# Side-chain replacements in a minibinder against a CheW-like protein

Target, a CheW-like domain-containing protein from unclassified Betaproteobacteria: MPRHTNLRRFQEALAERLRSAARTERAVWLGMEAGAHRYLLRLEHAGEVLPLPDITPVPLTRPWFVGLANVRGKLVSVADLAAFLGESPAPRSPQSRLVLFAERFGAQGGVVVSRMLGLKTARGLERREVRAPHAWIGALFVNREDNGLEREWRELDVGALLKNEGFLQAGL

Starting binder, 81 residues long: SDDDDENKEDLKRVYRELRRIGASLRSYLRLGGMNDEVGEDDLMIRRLFEKIEKALKFIKKALEAEKFDEDVYKETYEILS

Here is the predicted structure of the unmutated complex.
């Protein structure tokens, strides 16, 4: 066989492996807990996960708007995800985290959650074919690996959240 | 040759995409003990990241040696398997 034919076969095989790796990277979620619910955030939509920094409250803002924080010289807006939904806010505990959204969304900010639940992949998650409870929830999933009980997950749609009128209106 | 130029640019494209994917995964893995639960999915993603880092080192050496042949692609494929 011609040498160029073999090279192209290996180039195509590697290209497919690279596409497979990219699909795996895009099918990884960050699992997190806020209030009574579990959330999935696509890895590509997350910027950083940090211990809670010092957060400066801003007067005349909604209770779910925790305030502003300085993260390595950048000012970021901090919202409490559970409180945004009308639930009790995340506790000020060592488990609570600030999850910043990826910079490509243009907003400097993120949400506080009460626990980080590790990486989740499609291997154990089954998509539910039901209407999501909010426009900023992309899909619903269930996981049956734990002790026979089902764990329900809400996929956070960062783009939709950042465009949501209720979320945009932090001021009173 | 023109074929060598095309193969060089193709291998550079592979390198850039792997570096992008690796950087994406590194941001999570750098957090260390931030997760309260660590399971099989965490281990699978760690292994993928490690394969990508190994592949990046190999491709960088191949680019520096100006090698763009089928053995480079075959070895990179096996590293990522």
């Amino acid at each position: 066989m011609p040498r160029h034919t073999n090279l192209r076969r290996f180039q195509e095989a590697l290209a497919e492996r690279l596409r497979s790796a990219a699909r795996t990277e895009r099918a990884v979620w960050l699992g997190m807990e806020a209030g009574a619910h579990r959330y999935l955030l696509r890895l590509e939509h997350a910027g950083e996960v940090l211990p809670l920094p010092d957060i400066t409250p801003v007067p005349l803002t909604r209770p779910w708007f925790v305030g502003l924080a300085n993260v390595r010289g950048k000012l970021v807006s901090v919202a409490d995800l559970a409180a945004f939904l009308g639930e009790s806010p995340a506790p000020r505990s060592p488990q609570s985290r600030l999850v910043l959204f990826a910079e490509r969304f243009g907003a400097q900010g993120g949400v506080v959650v009460s626990r980080m639940l590790g990486l989740k992949t499609a291997r154990g998650l089954e998509r539910r074919e039901v209407r999501a409870p909010h426009a900023w929830i992309g899909a619903l999933f269930v996981n049956r690996e734990d002790n026979g009980l089902e764990r329900e997950w809400r996929e956070l749609d960062v783009g939709a959240l950042l465009k949501n009128e209720g979320f945009l209106q932090a001021g009173l | 040759s023109d074929d060598d130029d095309e193969n060089k640019e193709d291998l550079k494209r592979v390198y850039r995409e792997l570096r992008r994917i690796g950087a994406s995964l590194r941001s999570y893995l750098r957090l260390g003990g931030m997760n309260d639960e660590v399971g099989e999915d965490d281990l699978m993603i760690r292994r993928l990241f490690e394969k990508i880092e190994k592949a990046l080192k190999f491709i960088k050496k191949a680019l520096e040696a100006e090698k763009f042949d089928e053995d480079v692609y075959k070895e990179t494929y096996e590293i990522l398997s």

The binder's first and third helices lie against a helical stretch of the target, from Leu7 to Glu25. The end of the first helix, the following loop and the second helix meet target strands around Val49 and from Arg115 to Thr121. All structures and outcomes here are computed predictions, with no binding measured.

Each variant is built on, and compared with, the incumbent: the best design so far.

## Ile21Asn/Tyr28Arg

Q: In the first helix, Ile21 rests on target Ala21, Ala22 and Glu25, and Tyr28 on target Leu30, Leu43 and Leu119. What do asparagine and arginine do here?

A: Predicted binding is greatly reduced. Asn21 keeps only target Ala22, Arg28 keeps only Leu43, and binder Arg20 loses its salt bridge to target Glu25. Polar groups probably suit these largely nonpolar surfaces poorly, though neither replacement can be blamed alone.

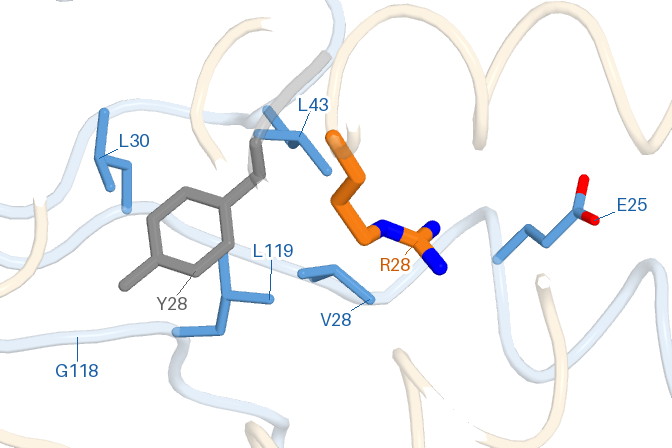
Tyr28Arg near target Leu30, Leu43 and Leu119, with the old side chain gray, the new one orange and target residues blue. Throughout, dashed lines are the polar contacts of just the one model drawn; the text follows the consensus of the predictions, so the two can differ.

## Met34Trp

Q: Met34, ending the first helix, touches target Pro51 and Arg97. How does tryptophan compare?

A: It is predicted to be beneficial and joins the incumbent. Trp34 keeps both contacts, adds target Val49 and Leu50, and hydrogen-bonds to the Val49 backbone. The broad indole ring, with its NH donor, seems to fit this strand well.

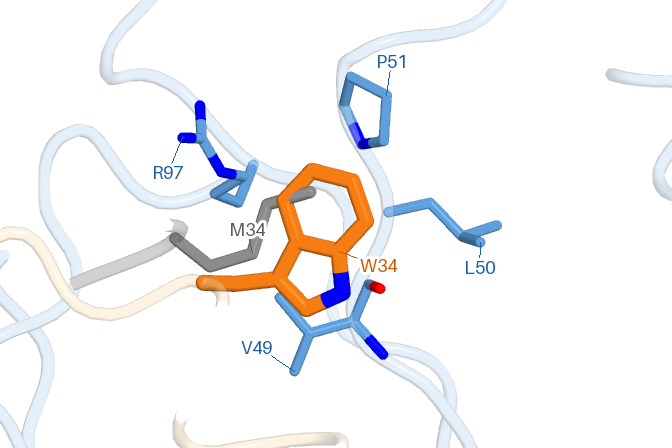
Met34Trp with target Val49, Leu50, Pro51 and Arg97.

## Ser24His

Q: Ser24, in the first helix, hydrogen-bonds to target Glu25. What happens with histidine?

A: The variant is less likely to bind, by the model. His24 makes the same bond, so the contacts leave the decline unexplained.

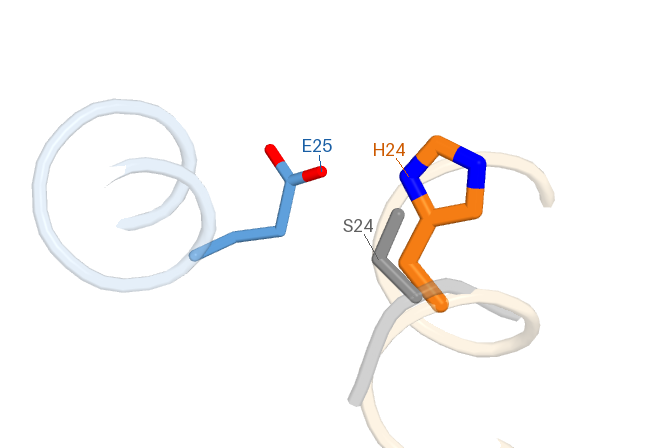
Ser24His beside target Glu25.

## Tyr28Ala

Q: In the incumbent, Tyr28 touches target Glu25, Val28 and Leu43 and hydrogen-bonds to the Glu25 backbone. What follows from trimming it to alanine?

A: Predicted binding is improved, and Ala28 is carried forward. It sits against target Leu43 and Leu119, while binder Leu31 reaches target Leu30 and binder Ile45 reaches target Val28. A small nonpolar residue may let its neighbors settle closer.

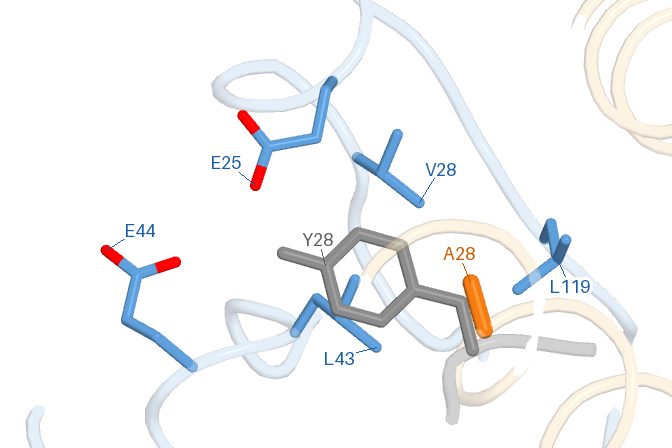
Tyr28Ala among target Glu25, Val28, Leu43 and Leu119.

## Trp34Glu/Ile45Gln

Q: Trp34 now covers target Val49, Pro51, Arg97 and Met116, while second-helix Ile45 meets target Val28, Leu119 and Thr121. How do glutamate and glutamine fare?

A: The pair is predicted to be strongly deleterious. Glu34 merely grazes target Arg97, and Gln45 loses Thr121. Reduced nonpolar packing is the likely cause, at either position or both.

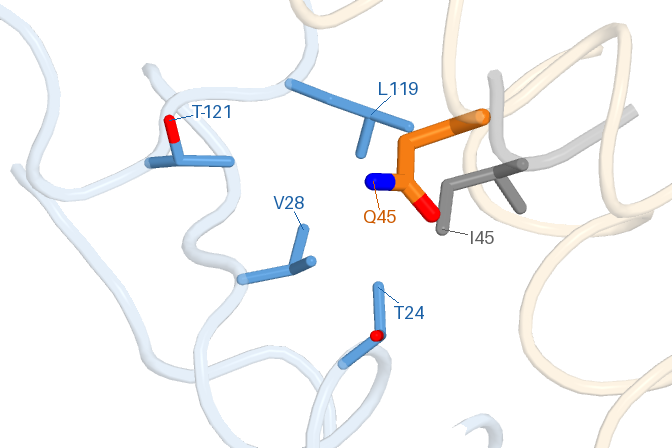
Ile45Gln with target Val28, Leu119 and Thr121.

## Asn35Tyr

Q: Loop residue Asn35 lies against target Leu117 and Gly118. What is the effect of tyrosine?

A: Predicted binding is reduced. Tyr35 gives up both contacts and only brushes target Met116, suggesting that the ring is too bulky to lie along this strand.

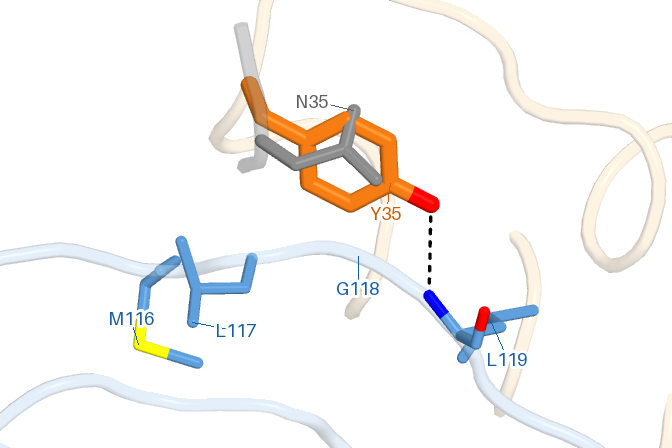
Asn35Tyr beside target Met116, Leu117 and Gly118.

## Asp36Tyr

Q: Next in the loop, Asp36 has only marginal contact with target Gln95. What does tyrosine do at this position?

A: It is predicted to be neutral, so the incumbent stands. Tyr36 just skims target Arg97, and neither side chain appears to contribute much.

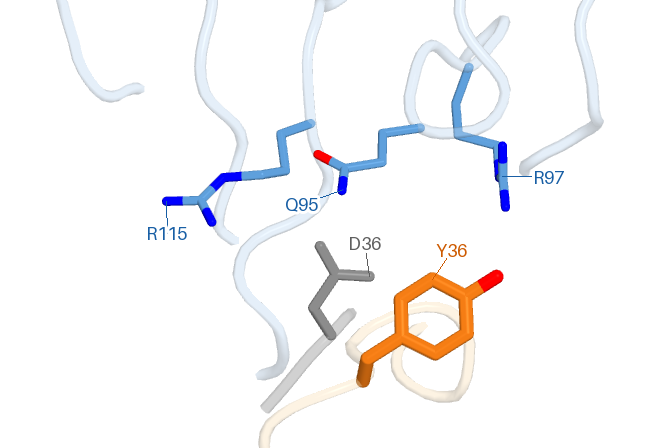
Asp36Tyr near target Gln95, Arg97 and Arg115.

## Asp41Glu

Q: Second-helix Asp41 touches target Lys120 and hydrogen-bonds to both the backbone and side chain of Thr121. What comes of lengthening it by one carbon?

A: By the model, binding becomes less likely. Glu41 still touches both residues but makes neither bond. Since the charge is the same, aspartate's shorter reach probably matters.

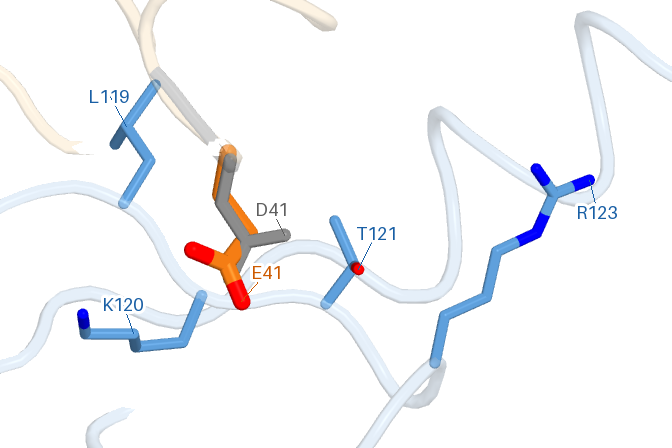
Asp41Glu with target Lys120, Thr121 and Arg123.

## Trp34Met/Ile45Phe

Q: Trp34 bonds to the target Val49 backbone, and Ile45 rests on target Val28, Leu119 and Thr121. What if methionine returns at 34 and phenylalanine takes 45?

A: Predicted binding is sharply reduced. Met34 lacks the Val49 bond, while Phe45 adds contact with target Thr24. The earlier comparison at 34 suggests that losing tryptophan explains part of the drop. Crowding by phenylalanine may contribute, but is not tested alone.

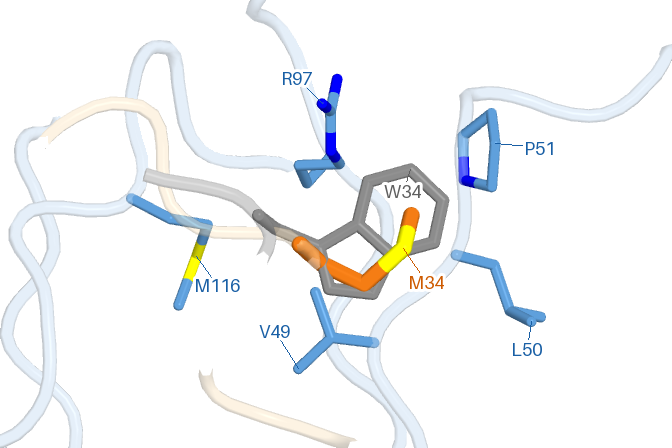
Trp34Met against target Val49, Pro51 and Arg97.

## Trp34Tyr/Asp42Tyr

Q: Trp34 and second-helix Asp42 hydrogen-bond to the target backbone at Val49 and Leu119, respectively. How do two tyrosines compare?

A: Predicted binding is essentially unchanged, and neither is kept. Both bonds disappear, but Tyr34 still covers target Val49, Arg97 and Met116, and Tyr42 leans on Leu119. Aromatic packing may compensate.

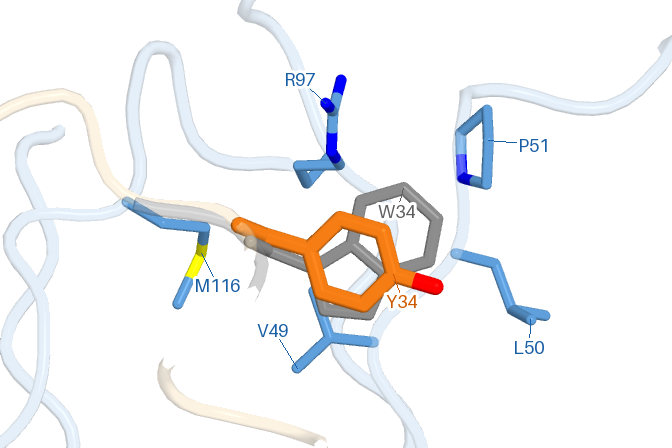
Trp34Tyr with target Val49, Arg97 and Met116.

## Leu80Ile

Q: Third-helix Leu80 touches target Arg17 and bonds to it through the binder backbone. What does isoleucine change?

A: The replacement is predicted to be neutral and is set aside. Ile80 adds contact with target Leu14 and retains the bond, which presumably depends little on the side chain.

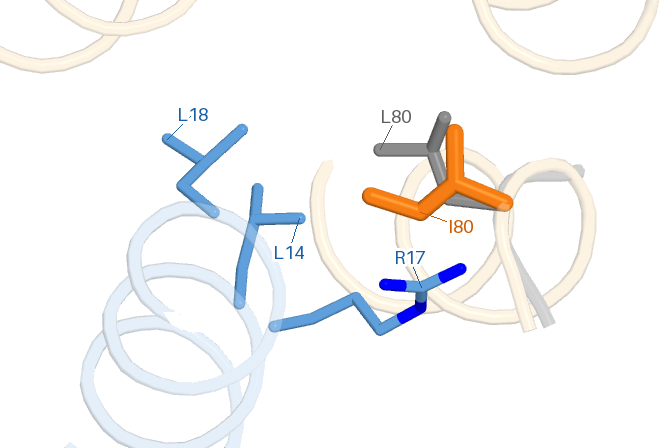
Leu80Ile near target Leu14, Arg17 and Leu18.

## Leu25Arg/Leu48Tyr

Q: First-helix Leu25 meets target Glu25, and second-helix Leu48 meets target Ala21 and Thr24. What results from arginine and tyrosine?

A: This variant is far less likely to bind, by the model. Arg25 finds no stable partner, and Tyr48 bonds to the target Ala21 backbone but leaves Thr24. Binder Arg20 and Ser24 both release target Glu25, so the larger residues may disturb the fit around it.

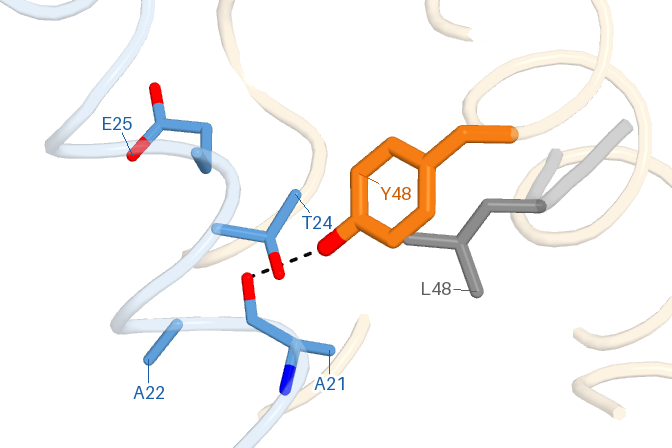
Leu48Tyr beside target Ala21, Thr24 and Glu25.

## Asp42Ile

Q: Asp42 sits against target Leu119 and bonds to its backbone. How does isoleucine fare?

A: A strongly deleterious effect is predicted. Ile42 makes no lasting contact, and binder Trp34 loses its bond to target Val49. The neutral Tyr42 variant also lacks these bonds but still touches target Leu119, so losing contact altogether may be what costs most.

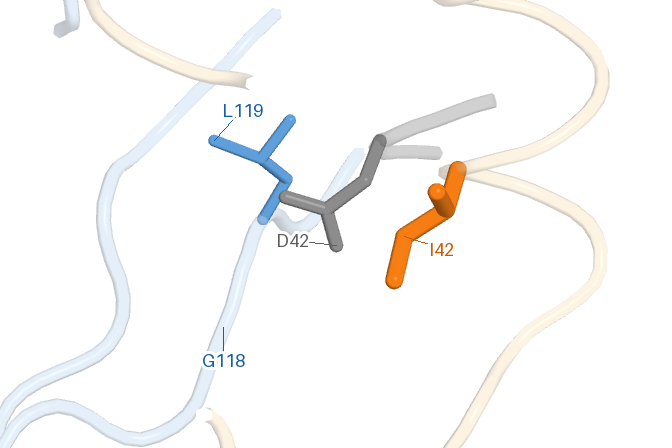
Asp42Ile near target Gly118 and Leu119.

## Lys74Val/Tyr77Asp

Q: In the third helix, Lys74 touches target Phe10, while Tyr77 touches target Ala13 and hydrogen-bonds to Arg17. What happens with valine and aspartate?

A: Predicted binding is about the same, and the incumbent stays. Val74 keeps target Phe10, and Asp77 forms a salt bridge with Arg17. That gain may offset losses such as binder Leu80's bond to the same arginine.

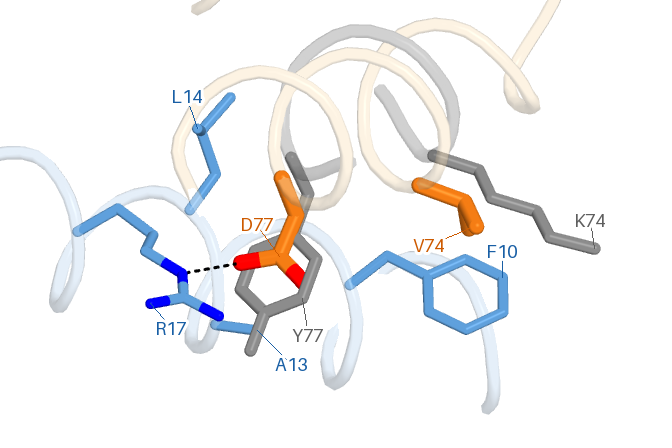
Lys74Val/Tyr77Asp with target Phe10, Ala13 and Arg17.

## Asp10His/Leu25His

Q: Along the first helix, Asp10 grazes target Gln11 and Leu25 rests on target Glu25. What if both become histidine?

A: Predicted binding is much reduced. His10 settles against target Gln11, but His25 leaves Glu25 and scarcely reaches Leu43. Both variants that replace binder Leu25 fare badly, hinting that it matters, although neither isolates it.

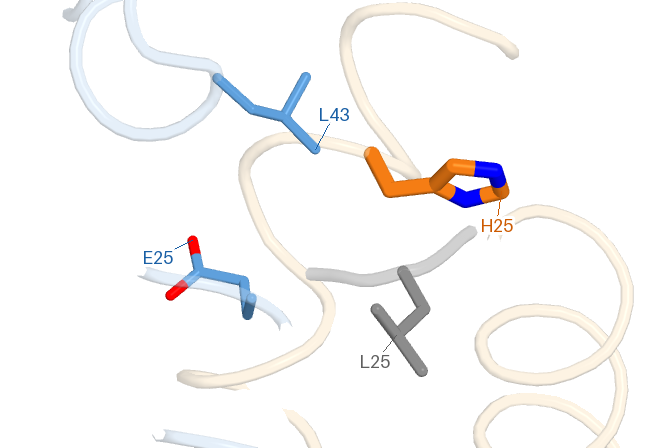
Leu25His near target Glu25 and Leu43.

## Val14Ile

Q: First-helix Val14 lies against target Leu14 and Leu18. What does an extra carbon do?

A: The predicted effect is neutral, and valine remains. Ile14 touches the same leucines, which seem to accept either branched side chain.

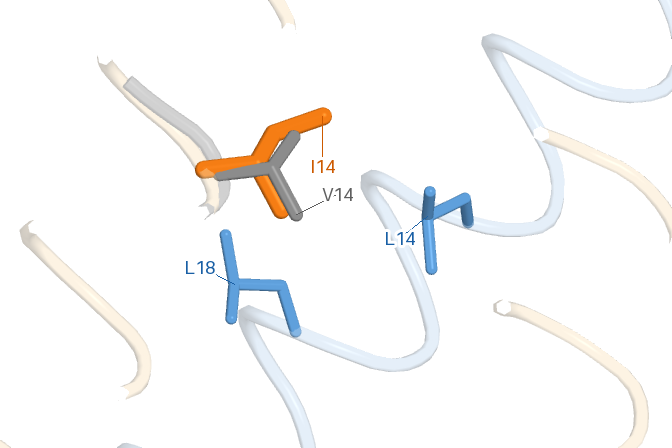
Val14Ile against target Leu14 and Leu18.

## Ser27Lys/Asn35Ser

Q: First-helix Ser27 has no consistent target partner, and Asn35 touches target Leu117 and Gly118. How do lysine and serine compare?

A: Together they are predicted to be beneficial, and both enter the incumbent. Lys27 hydrogen-bonds to the target backbone at Leu43 and Ala46, and Ser35 does so at Met116 and Gly118. Binder Arg30 also gains a salt bridge with target Glu48. Lysine's reach and serine's compactness plausibly allow the backbone bonds, but the credit cannot be divided.

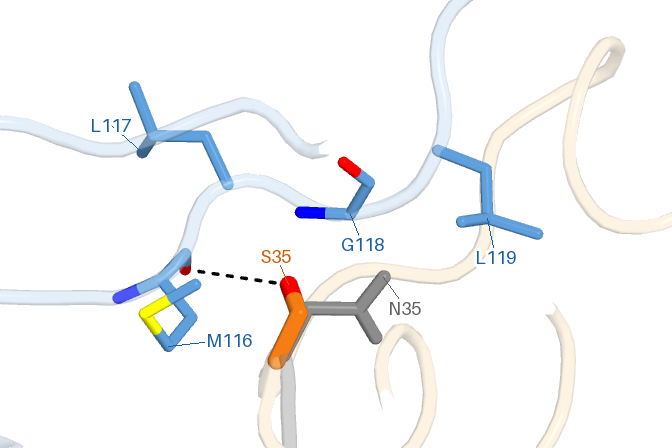
Asn35Ser beside target Met116, Leu117 and Gly118.

## What this target wants from a binder

The best design carries Ser27Lys/Tyr28Ala/Met34Trp/Asn35Ser, and its predicted binding is greatly improved over the start.

Its sequence: SDDDDENKEDLKRVYRELRRIGASLRKALRLGGWSDEVGEDDLMIRRLFEKIEKALKFIKKALEAEKFDEDVYKETYEILS

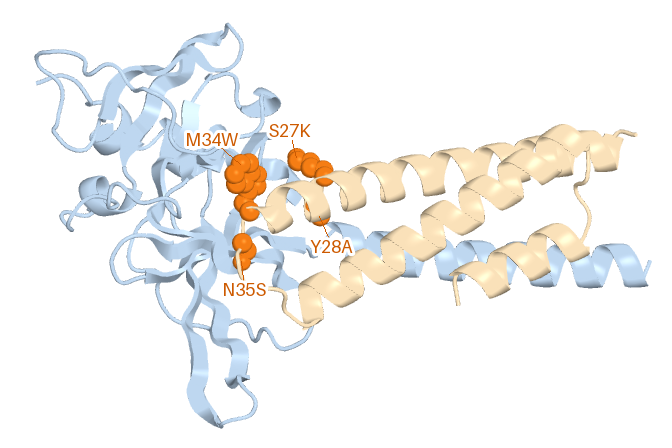
The final complex, with the target pale blue, the binder pale orange and side chains that differ from the start as orange spheres.

Along the target's strands, the predictions favor nonpolar packing combined with hydrogen bonds to the backbone. On the binder, that means an aromatic residue at 34, with tryptophan the best supported, a small alanine at 28, and aspartate at 41 for target Thr121. They also favor lysine at 27 paired with serine at 35, and a residue at 42, such as aspartate, that stays against target Leu119.

Binder Ile21, Leu25, Ile45 and Leu48 appear worth keeping aliphatic, though that evidence comes from paired replacements. Binder Arg20 and Ser24 supply polar partners for target Glu25. Binder positions 14, 36, 74, 77 and 80 tolerate the replacements tried, without clear gain.

The predictions disfavor polar or charged residues on the nonpolar patches, larger side chains at binder positions 24, 35 and 41, and isoleucine at 42.